# Mutating a minibinder against a HAD family phosphatase

The target is a HAD family phosphatase from Eubacteriales.

Target sequence: MVEIETLKGAIFDMDGTLTDSMYIWDTAGETYLRNQGKVPAPDLREQLRPLSLTQAAELFQVQYGITAPVDEILKGFDGVVENEYRHHVTLKPGALELLEYLKNKGLEMTVATSSPRTIVLMVLKRLGILPYFSHVITCGDVGFGKDHPAVYHRAAELMESDPSHTLVFEDALHAVTTASKAGYFVVGVYDKSEGINEDQIMPLCDLYLKSLTEFPRD

Starting binder sequence: MIKLTFGENLRIYFEFSHAVDLFLETDSEEIKKTIKRFFRFFKSMYKSHGIEPDEVFLKQYKEVMSQ

Structure prediction before any mutation:
């Protein structure tokens, strides 16, 4: 049971928590090749999996006849990623309804993300959810990744909430670990990309959701 | 042998390269400090998987630190 009336704020991760965006990192190589007019092998993801970025670019040059230099191929990967955020990433089921519920309960809400600010603002605006958040804080803003609690502490500070009165919605083991150790009320959210870590994530959470639709109401 | 996957490396690259691009555009000492902390974080992530950072991160980091 979540005693919502005692809570002052909620901090949301974006990728894998509010947005169904983790597929991007697995599919970018295939998408790049298709944009170049090539047909990716059925097992491309398996071939790429153990490779460095440079090795992957070199594989594209040798096996697919991509004539661009490695640095341009890597920029091409960035372009694929940006395009997915700009045009295709969708909300996780129940995200909008949850944001409305927490807003109606009077919680202040902030996004805390490792994603670049320009990407986050573009996505939240396109998906129509930017107005729910009083602040968007990036790991870049605080100079630490999510293995350090700085991004959560900054978000909580701006909402004038202490950790024990602040929800943190996260999907990733390292982020859940950090938020839990820092004393936040951790709501873990299932994402396929973290599925193999589920048994490690669940015990660190105060609440674990397979879907945002499962968040307790009343 | 434990390695970060291609997808994991790509995500880190995307995030890091945006910070590097911002520094190169603005020449901000605050952004340079942030890149230094991010590089330490990413290096720590690679170490937790028993590997060295991908060469592209080392190249980008050297470019920023040479300024």
């Amino acid at each position: 049971m979540v005693e919502i009336e005692t809570l002052k704020g909620a901090i949301f991760d974006m990728d894998g928590t509010l947005t169904d965006s983790m597929y991007i990192w697995d599919t970018a190589g295939e998408t790049y090749l298709r944009n170049q007019g090539k047909v990716p092998a059925p097992d491309l993801r398996e071939q790429l999996r153990p490779l460095s970025l440079t090795q992957a670019a070199e594989l594209f040059q040798v096996q697919y006849g991509i004539t661009a230099p490695v640095d341009e191929i890597l920029k091409g990967f960035d372009g694929v990623v940006e395009n997915e955020y700009r045009h295709h990433v969708t909300l996780k089921p129940g995200a909008l309804e949850l944001l409305e519920y927490l807003k109606n309960k009077g919680l202040e809400m902030t996004v805390a993300t490792s994603s670049p600010r320009t990407i986050v603002l573009m996505v939240l605006k396109r998906l129509g959810i930017l107005p729910y958040f009083s602040h968007v804080i990036t790991c870049g803003d605080v100079g630490f990744g999510k293995d350090h609690p700085a991004v959560y502490h900054r978000a909580a500070e701006l909402m004038e909430s202490d950790p024990s009165h602040t929800l943190v919605f996260e999907d990733a083991l390292h982020a859940v670990t950090t938020a839990s150790k820092a004393g936040y009320f951790v709501v873990g959210v299932y994402d396929k990309s973290e599925g193999i870590n589920e048994d490690q994530i669940m015990p660190l959470c105060d609440l674990y959701l397979k879907s945002l639709t499962e968040f307790p109401r009343d | 042998m434990i390695k970060l996957t291609f997808g994991e490396n790509l995500r880190i690259y995307f995030e890091f390269s945006h910070a590097v691009d911002l520094f190169l555009e603005t020449d901000s000492e605050e952004i340079k400090k942030t890149i230094k902390r991010f590089f330490r974080f990413f290096k720590s992530m690679y170490k937790s998987h028993g590997i060295e950072p991908d060469e592209v991160f080392l190249k980008q980091y050297k470019e920023v630190m040479s300024q």

All structures and binding changes described here are computed predictions, not laboratory measurements.

## Candidate 1: M45K

With M45K, the complex is predicted to hold together as before. Binder Met45, in helix 2, makes no lasting contact with the target, and neither does lysine, so the added charge finds no partner. Binder His18 gains a contact with target Glu82, to no evident benefit. The starting design is kept.

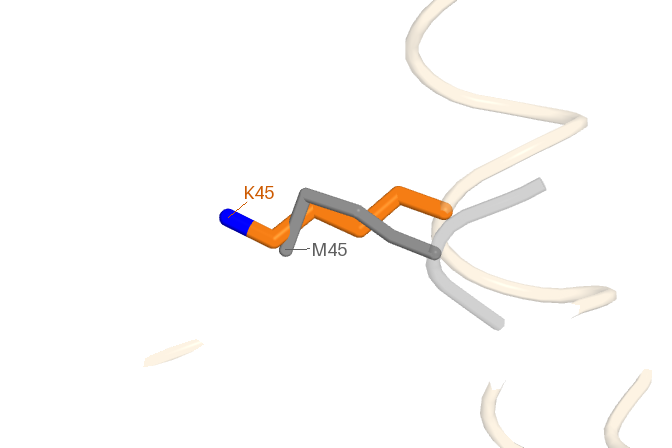
M45K, with the old side chain in gray and the new in orange; target residues, blue in close-ups, are too distant to appear here. Only one of the repeated predictions is pictured each time, with dashes for its possible hydrogen bonds; the text counts only contacts that most of the models share.

## Candidate 2: R11I and F14M

The R11I/F14M variant's affinity is estimated to be lower than that of the starting design. In binder helix 1, Arg11 forms a salt bridge with target Asp15 and lies against Met22 and Trp25; isoleucine retains only Trp25. Methionine at position 14 loses the phenyl ring's contacts with target Tyr85 and Pro116, and hydrogen bonds to the target backbone at Arg49 and Pro50 also disappear. Either mutation could be responsible, and both are discarded.

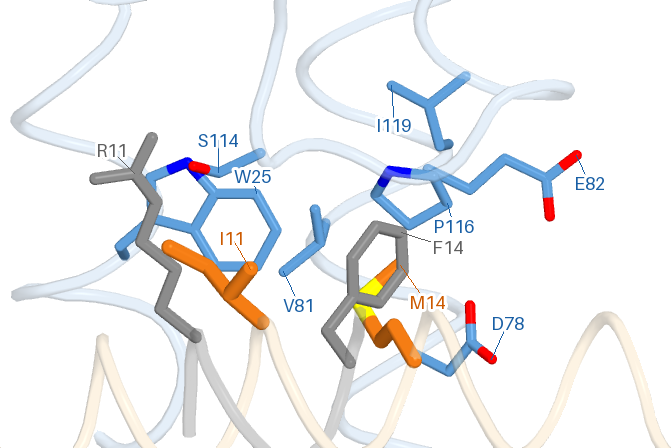
R11I and F14M, with target residues including Trp25, Val81, Pro116 and Ile119.

## Candidate 3: T5I and R37E

For T5I with R37E, the prediction is essentially no effect on binding. In the binder's N-terminal loop, Ile5 rests against target Arg49 as threonine does. In helix 2, Glu37 only grazes target Gly143, where arginine sits more snugly. Even a charge reversal seems tolerable here, perhaps because Arg37 has no salt bridge with the target to lose. Neither mutation is kept.

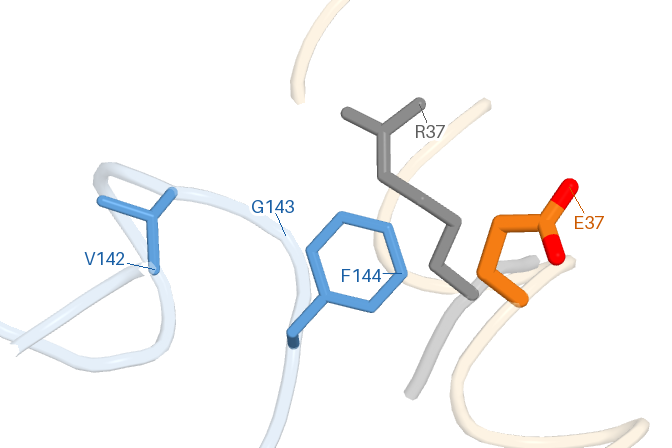
R37E beside target Val142, Gly143 and Phe144.

## Candidate 4: F6I and V56K

Versus the best design so far, F6I with V56K is predicted to bind worse. Binder Phe6, in helix 1, nestles among target Leu48, Arg49, Leu53, Ala56 and Phe77; the shorter isoleucine misses Ala56 and Phe77. In helix 3, Lys56 trades valine's hydrophobic contact with target Leu74 for a salt bridge to Asp71. The lost nonpolar packing plausibly outweighs the new charge pair, and both mutations are dropped.

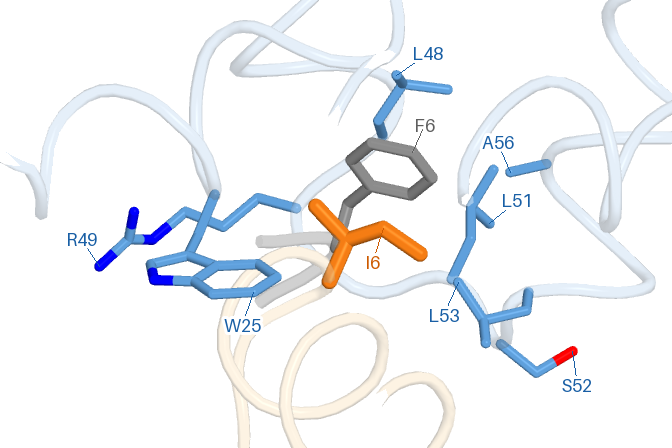
F6I among target Trp25, Leu48, Arg49, Leu53 and Ala56.

## Candidate 5: F14Q and F41V

With F14Q and F41V, the complex is expected to form less readily. Polar Gln14 still meets target Trp25 and Val81, but gives up Asp78, Tyr85, Pro116 and Ile119. In helix 2, Val41 loses phenylalanine's hold on target Gly145 and Asp147. Binder Ser17 also loses its hydrogen bond to target Asp78. Removing the rings probably leaves too little surface in contact, though their shares cannot be separated. Both phenylalanines stay.

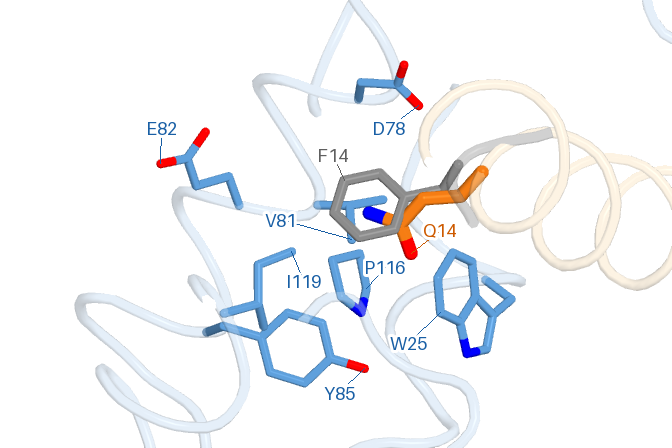
F14Q facing target Trp25, Asp78, Val81, Tyr85, Pro116 and Ile119.

## Candidate 6: R11Q

One would expect the R11Q variant to bind about as tightly as the best design so far. Glutamine stays against target Trp25 while losing the Asp15 salt bridge and the Met22 contact. Those interactions therefore appear dispensable, which suggests that candidate 2 suffers from F14M or from isoleucine's shape or hydrophobicity. R11Q is not adopted.

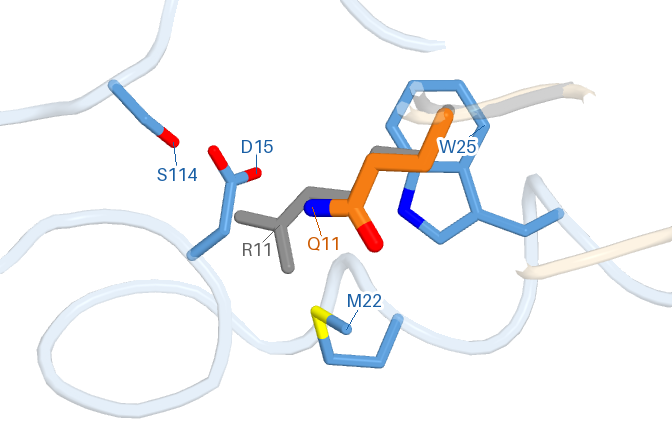
R11Q near target Asp15, Met22, Trp25 and Ser114.

## Candidate 7: L4D and R37L

After L4D and R37L, the modelled complex remains about as stable as before. In the N-terminal loop, Asp4 meets target Arg49 more fully than leucine does, but approaches the like-charged target Asp26. Leu37 preserves the contact with target Gly143. Binder Thr5 gains a backbone hydrogen bond to target Arg49, while binder Lys3 and Glu15 lose their bonds to target Pro50 and Ser114. Gains and losses may cancel, and neither mutation is retained.

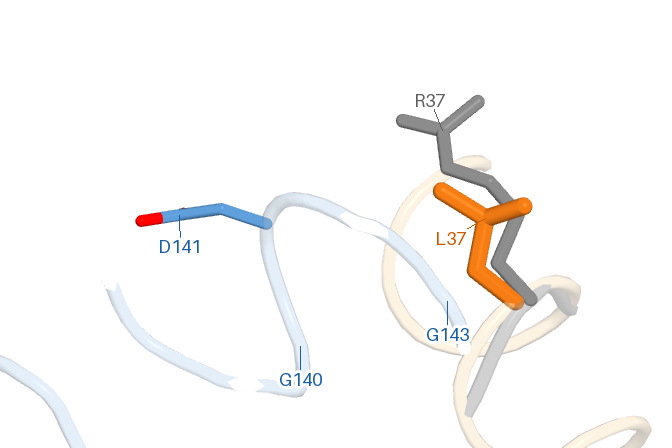
R37L near target Gly140, Asp141 and Gly143, with the old binder superimposed on the new pose.

## Candidate 8: L4I and F38M

The L4I/F38M variant's estimated affinity is higher than that of the best design so far. Ile4, like leucine, only brushes target Arg49. In helix 2, Phe38 lies against target Cys139, Gly143 and Phe144, whereas Met38 has no persistent partner. Binder Asp54 gains a hydrogen bond to target Ser52, and binder Lys3 loses its bond to target Pro50. These contacts do not readily explain the improvement. Both mutations are carried forward.

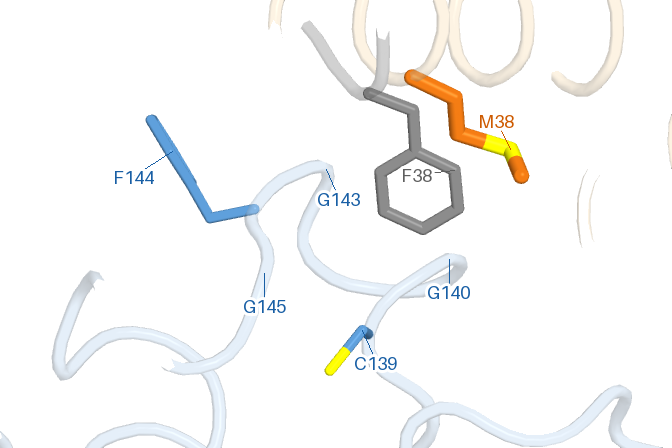
F38M beside target Cys139, Gly140, Gly143, Phe144 and Gly145.

## Candidate 9: F14W

For F14W, the prediction is reduced binding. Tryptophan keeps the ring's contacts with target Trp25, Asp78, Val81, Glu82, Pro116 and Ile119, and adds Tyr85, so no lost partner accounts for the result. The bulkier indole may fit less comfortably in a site that suits a phenyl ring: touching more of the target need not mean fitting it better. Phe14 stays.

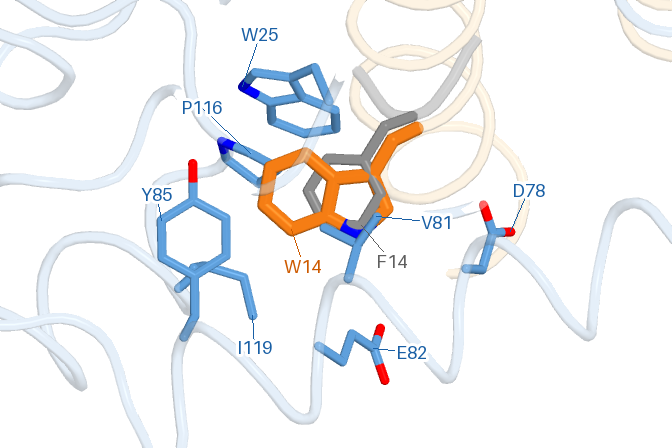
F14W among target Trp25, Val81, Glu82, Tyr85, Pro116 and Ile119.

## Candidate 10: T5E and E15N

Versus the best design so far, T5E with E15N is predicted to bind far worse. Beforehand, binder Thr5 leans on target Arg49, and Glu15 in helix 1 lightly touches target Ser114, Pro116, Cys139 and Gly140. The variant cannot be placed reliably on the target, so its contacts offer no explanation. Both mutations are discarded.

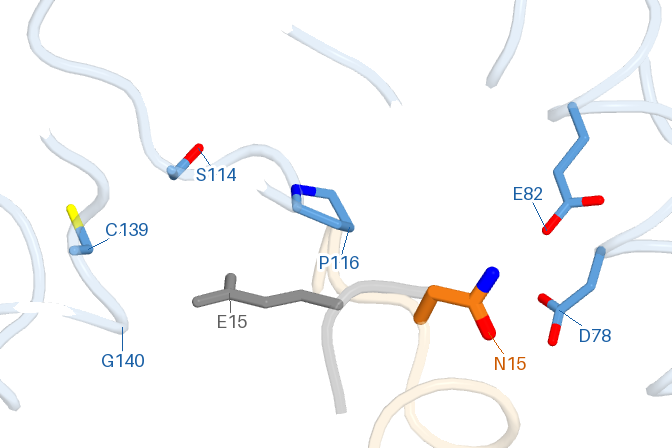
E15N, superimposed on the earlier design's pose, near target Ser114, Pro116, Cys139 and Gly140.

## Candidate 11: R11F and D21E

With R11F and D21E, the complex is predicted to form far less readily. Phe11 touches target Trp25 and Ser114, but lacks arginine's salt bridge to Asp15, hydrogen bond to Ser114 and contact with Met22. Further along helix 1, Glu21 preserves aspartate's salt bridge with target Lys75. Since glutamine is tolerated at position 11, a rigid ring in this partly polar site is a likelier cause than the lost charge, although D21E may contribute. Neither is kept.

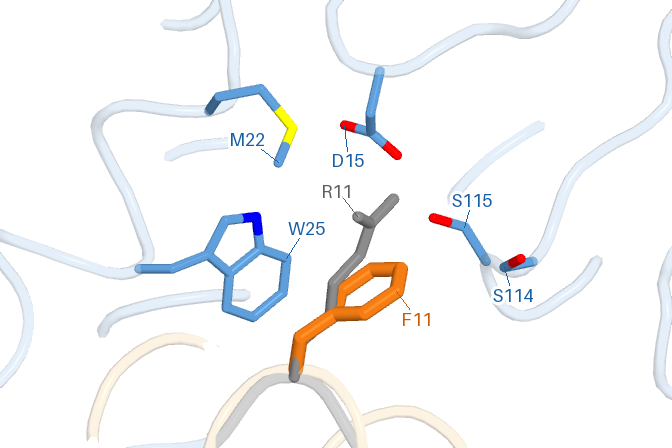
R11F with target Asp15, Met22, Trp25, Ser114 and Ser115.

## Candidate 12: D54S

One would expect the D54S variant to bind more weakly than the best design so far. Binder Asp54, in the loop before helix 3, hydrogen-bonds to target Ser52 and Thr54 and to the backbone of Leu53 and Thr54. Serine sustains none of this, probably because its short hydroxyl side chain cannot replace a carboxylate that accepts bonds from several directions. Binder Phe41 also loses contact with target Asp147. Asp54 stays.

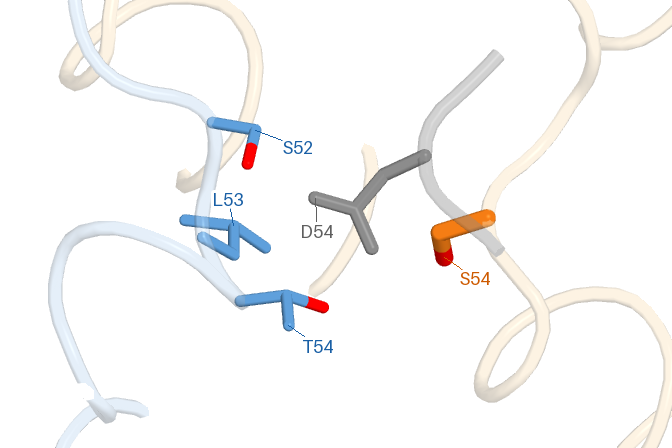
D54S beside target Ser52, Leu53 and Thr54.

## Candidate 13: H49R

Owing to H49R, the modelled complex strengthens. Neither histidine nor arginine at this helix 2 position holds a steady contact with the target, although the distant binder Ile2 now meets target Arg49 and Pro50. The local contacts leave the gain unexplained; longer-range attraction to acidic target residues is one possibility. H49R joins L4I and F38M.

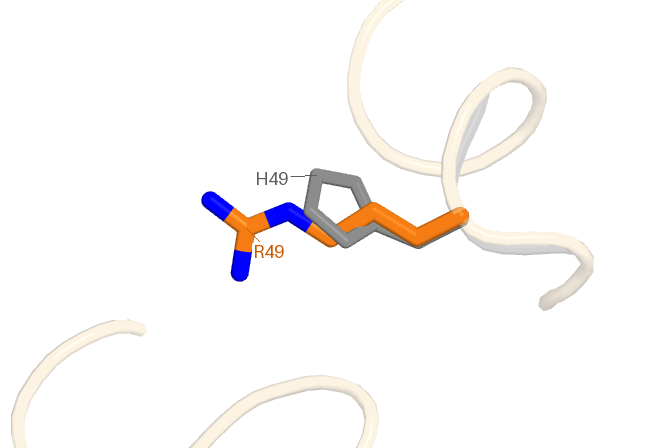
H49R, with no target residue near enough to be shown.

## Candidate 14: Y13F and F42Y

The Y13F/F42Y variant's affinity is estimated to exceed that of the best design so far. In helix 1, Phe13 keeps tyrosine's contacts with target Leu53, Leu74 and Asp78, so the hydroxyl seems unnecessary. In helix 2, Tyr42 just reaches target Gly145, whereas Phe42 has no stable contact.

Nearby, binder Arg37 gains a hydrogen bond to the backbone of target Val142 and a contact with Phe144, and binder Met38 meets target Cys139. Binder Ile2 loses its new contacts, and His18 parts from target Glu82. Helix 2 may be seated better, but neither mutation can be credited alone. Both are carried forward.

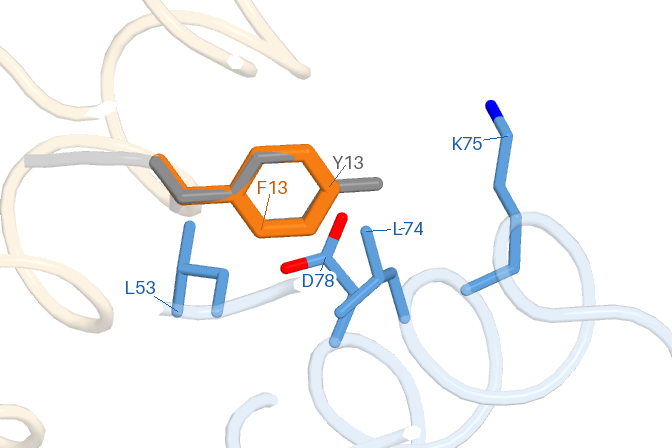
Y13F facing target Leu53, Leu74, Lys75 and Asp78.

## Candidate 15: K3I and Y42P

For K3I with Y42P, the prediction is greatly reduced binding. In the N-terminal loop, Ile3 replaces lysine's hydrogen bond to the backbone of target Pro50 with simple packing. Pro42 loses the light touch on target Gly145, and the contacts just gained by binder Arg37 and Met38 vanish. Proline lacks a backbone amide hydrogen and may distort helix 2. A salt bridge gained between binder Asp21 and target Lys75 does not compensate, and both mutations are dropped.

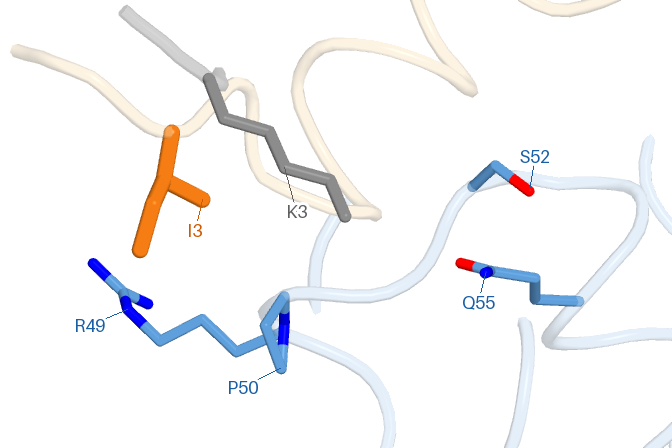
K3I near target Arg49, Pro50, Ser52 and Gln55.

## Candidate 16: R11Q and R37K

Versus the best design so far, R11Q with R37K is predicted to bind about equally well. Gln11 again keeps target Trp25 while giving up Asp15, Met22 and, this time, Ser114. Lys37 lies against target Gly143 and Phe144 without arginine's hydrogen bond to Val142. Neither arginine's polar contacts appear essential, but with no advantage the mutations are not adopted.

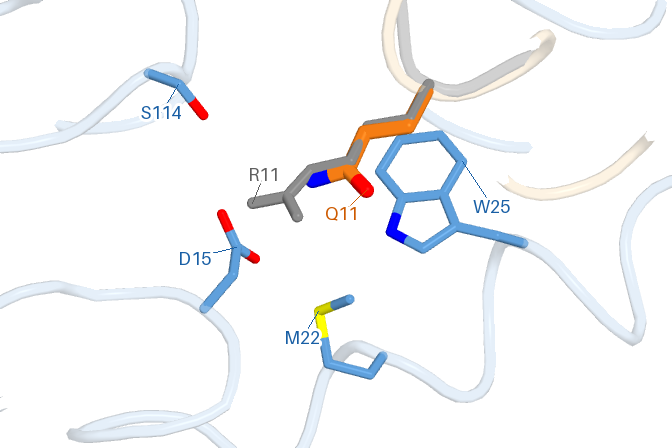
R11Q alongside target Asp15, Met22, Trp25 and Ser114.

## Candidate 17: R11F and R37S

With R11F and R37S, the complex is expected to form far less readily. The original arginines engage the target around Asp15 and Val142, respectively, but no trustworthy binding geometry emerges for the variant. Both candidates containing Phe11 fare very poorly, whereas position 37 accepts several other residues. This casts suspicion on R11F without isolating it. Both arginines stay.

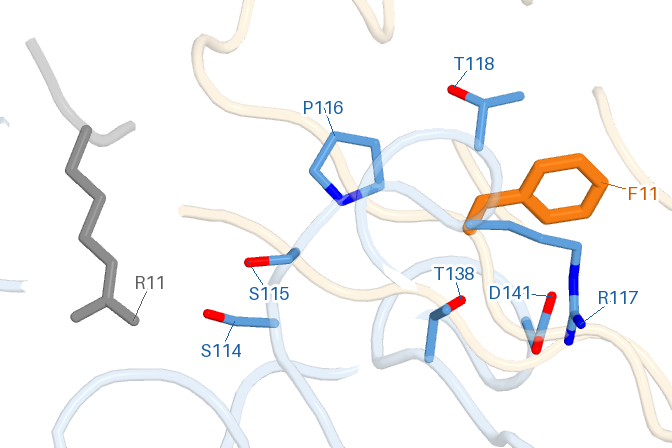
R11F, superimposed on the earlier design's pose, with target residues including Ser114, Ser115, Pro116 and Arg117.

## Candidate 18: D27G and M38F

One would expect the D27G/M38F variant to bind more weakly than the best design so far. Binder loop position 27 has no lasting target contact with either residue. Phe38 keeps target Cys139 and adds Gly140, but loses methionine's packing and backbone hydrogen bond with Gly143. Binder Phe41 parts from target Phe144 and His148, and binder Arg49 loses the salt bridge it has by now formed with target Asp147. The ring may displace helix 2, or glycine may loosen the preceding loop. Neither mutation is kept.

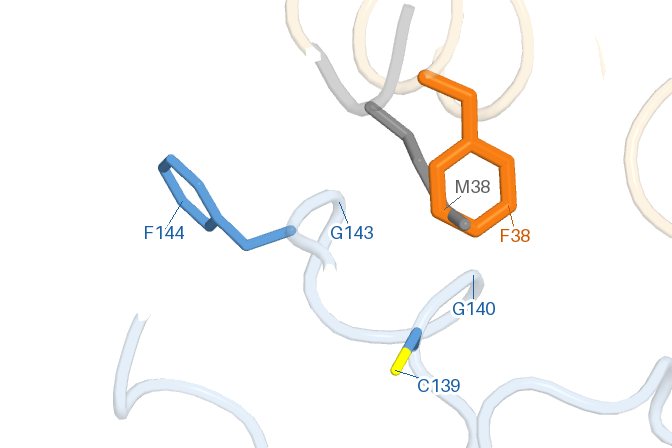
M38F beside target Cys139, Gly140, Gly143 and Phe144.

## The design with L4I, Y13F, F38M, F42Y and H49R

Candidate 14 is the best design overall. It is predicted to bind far better than the starting design, and its interface is modelled with confidence.

Final binder sequence: MIKITFGENLRIFFEFSHAVDLFLETDSEEIKKTIKRMFRFYKSMYKSRGIEPDEVFLKQYKEVMSQ

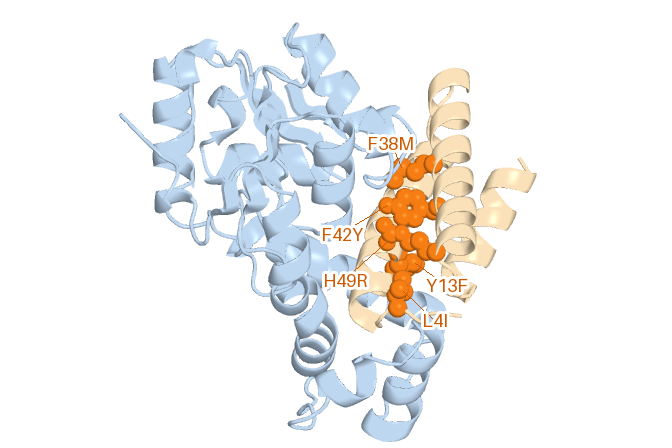
The final complex, with the target in pale blue, the binder in pale orange and the side chains changed from the start as orange spheres.

## What the predictions favor for this target

The predictions favor a hydrophobic, aromatic face on binder helix 1. Phe6, Leu10 and Phe13 gather around target Leu53, while Phe14 sits among target Trp25, Val81, Pro116 and Ile119. At position 14, tryptophan alone is unfavorable, as are methionine and glutamine in paired mutations. Position 11 accepts a long polar side chain, arginine or glutamine, and seems not to need its salt bridge. Binder Asp54 appears to be the more important polar anchor, bonding to the target around Leu53.

Along target residues 139 to 148, the favored helix 2 combines flexible Met38, aromatic Phe41 and Tyr42, and positively charged Arg49 near target Asp147, although only Arg49 shows its benefit in isolation. Binder position 37 appears permissive.

The predictions argue against shortening Asp54 to serine. On the less certain evidence of paired mutations, they also argue against phenylalanine at position 11, proline at position 42, smaller residues in place of Phe6 or Phe41, and the combination of T5E with E15N.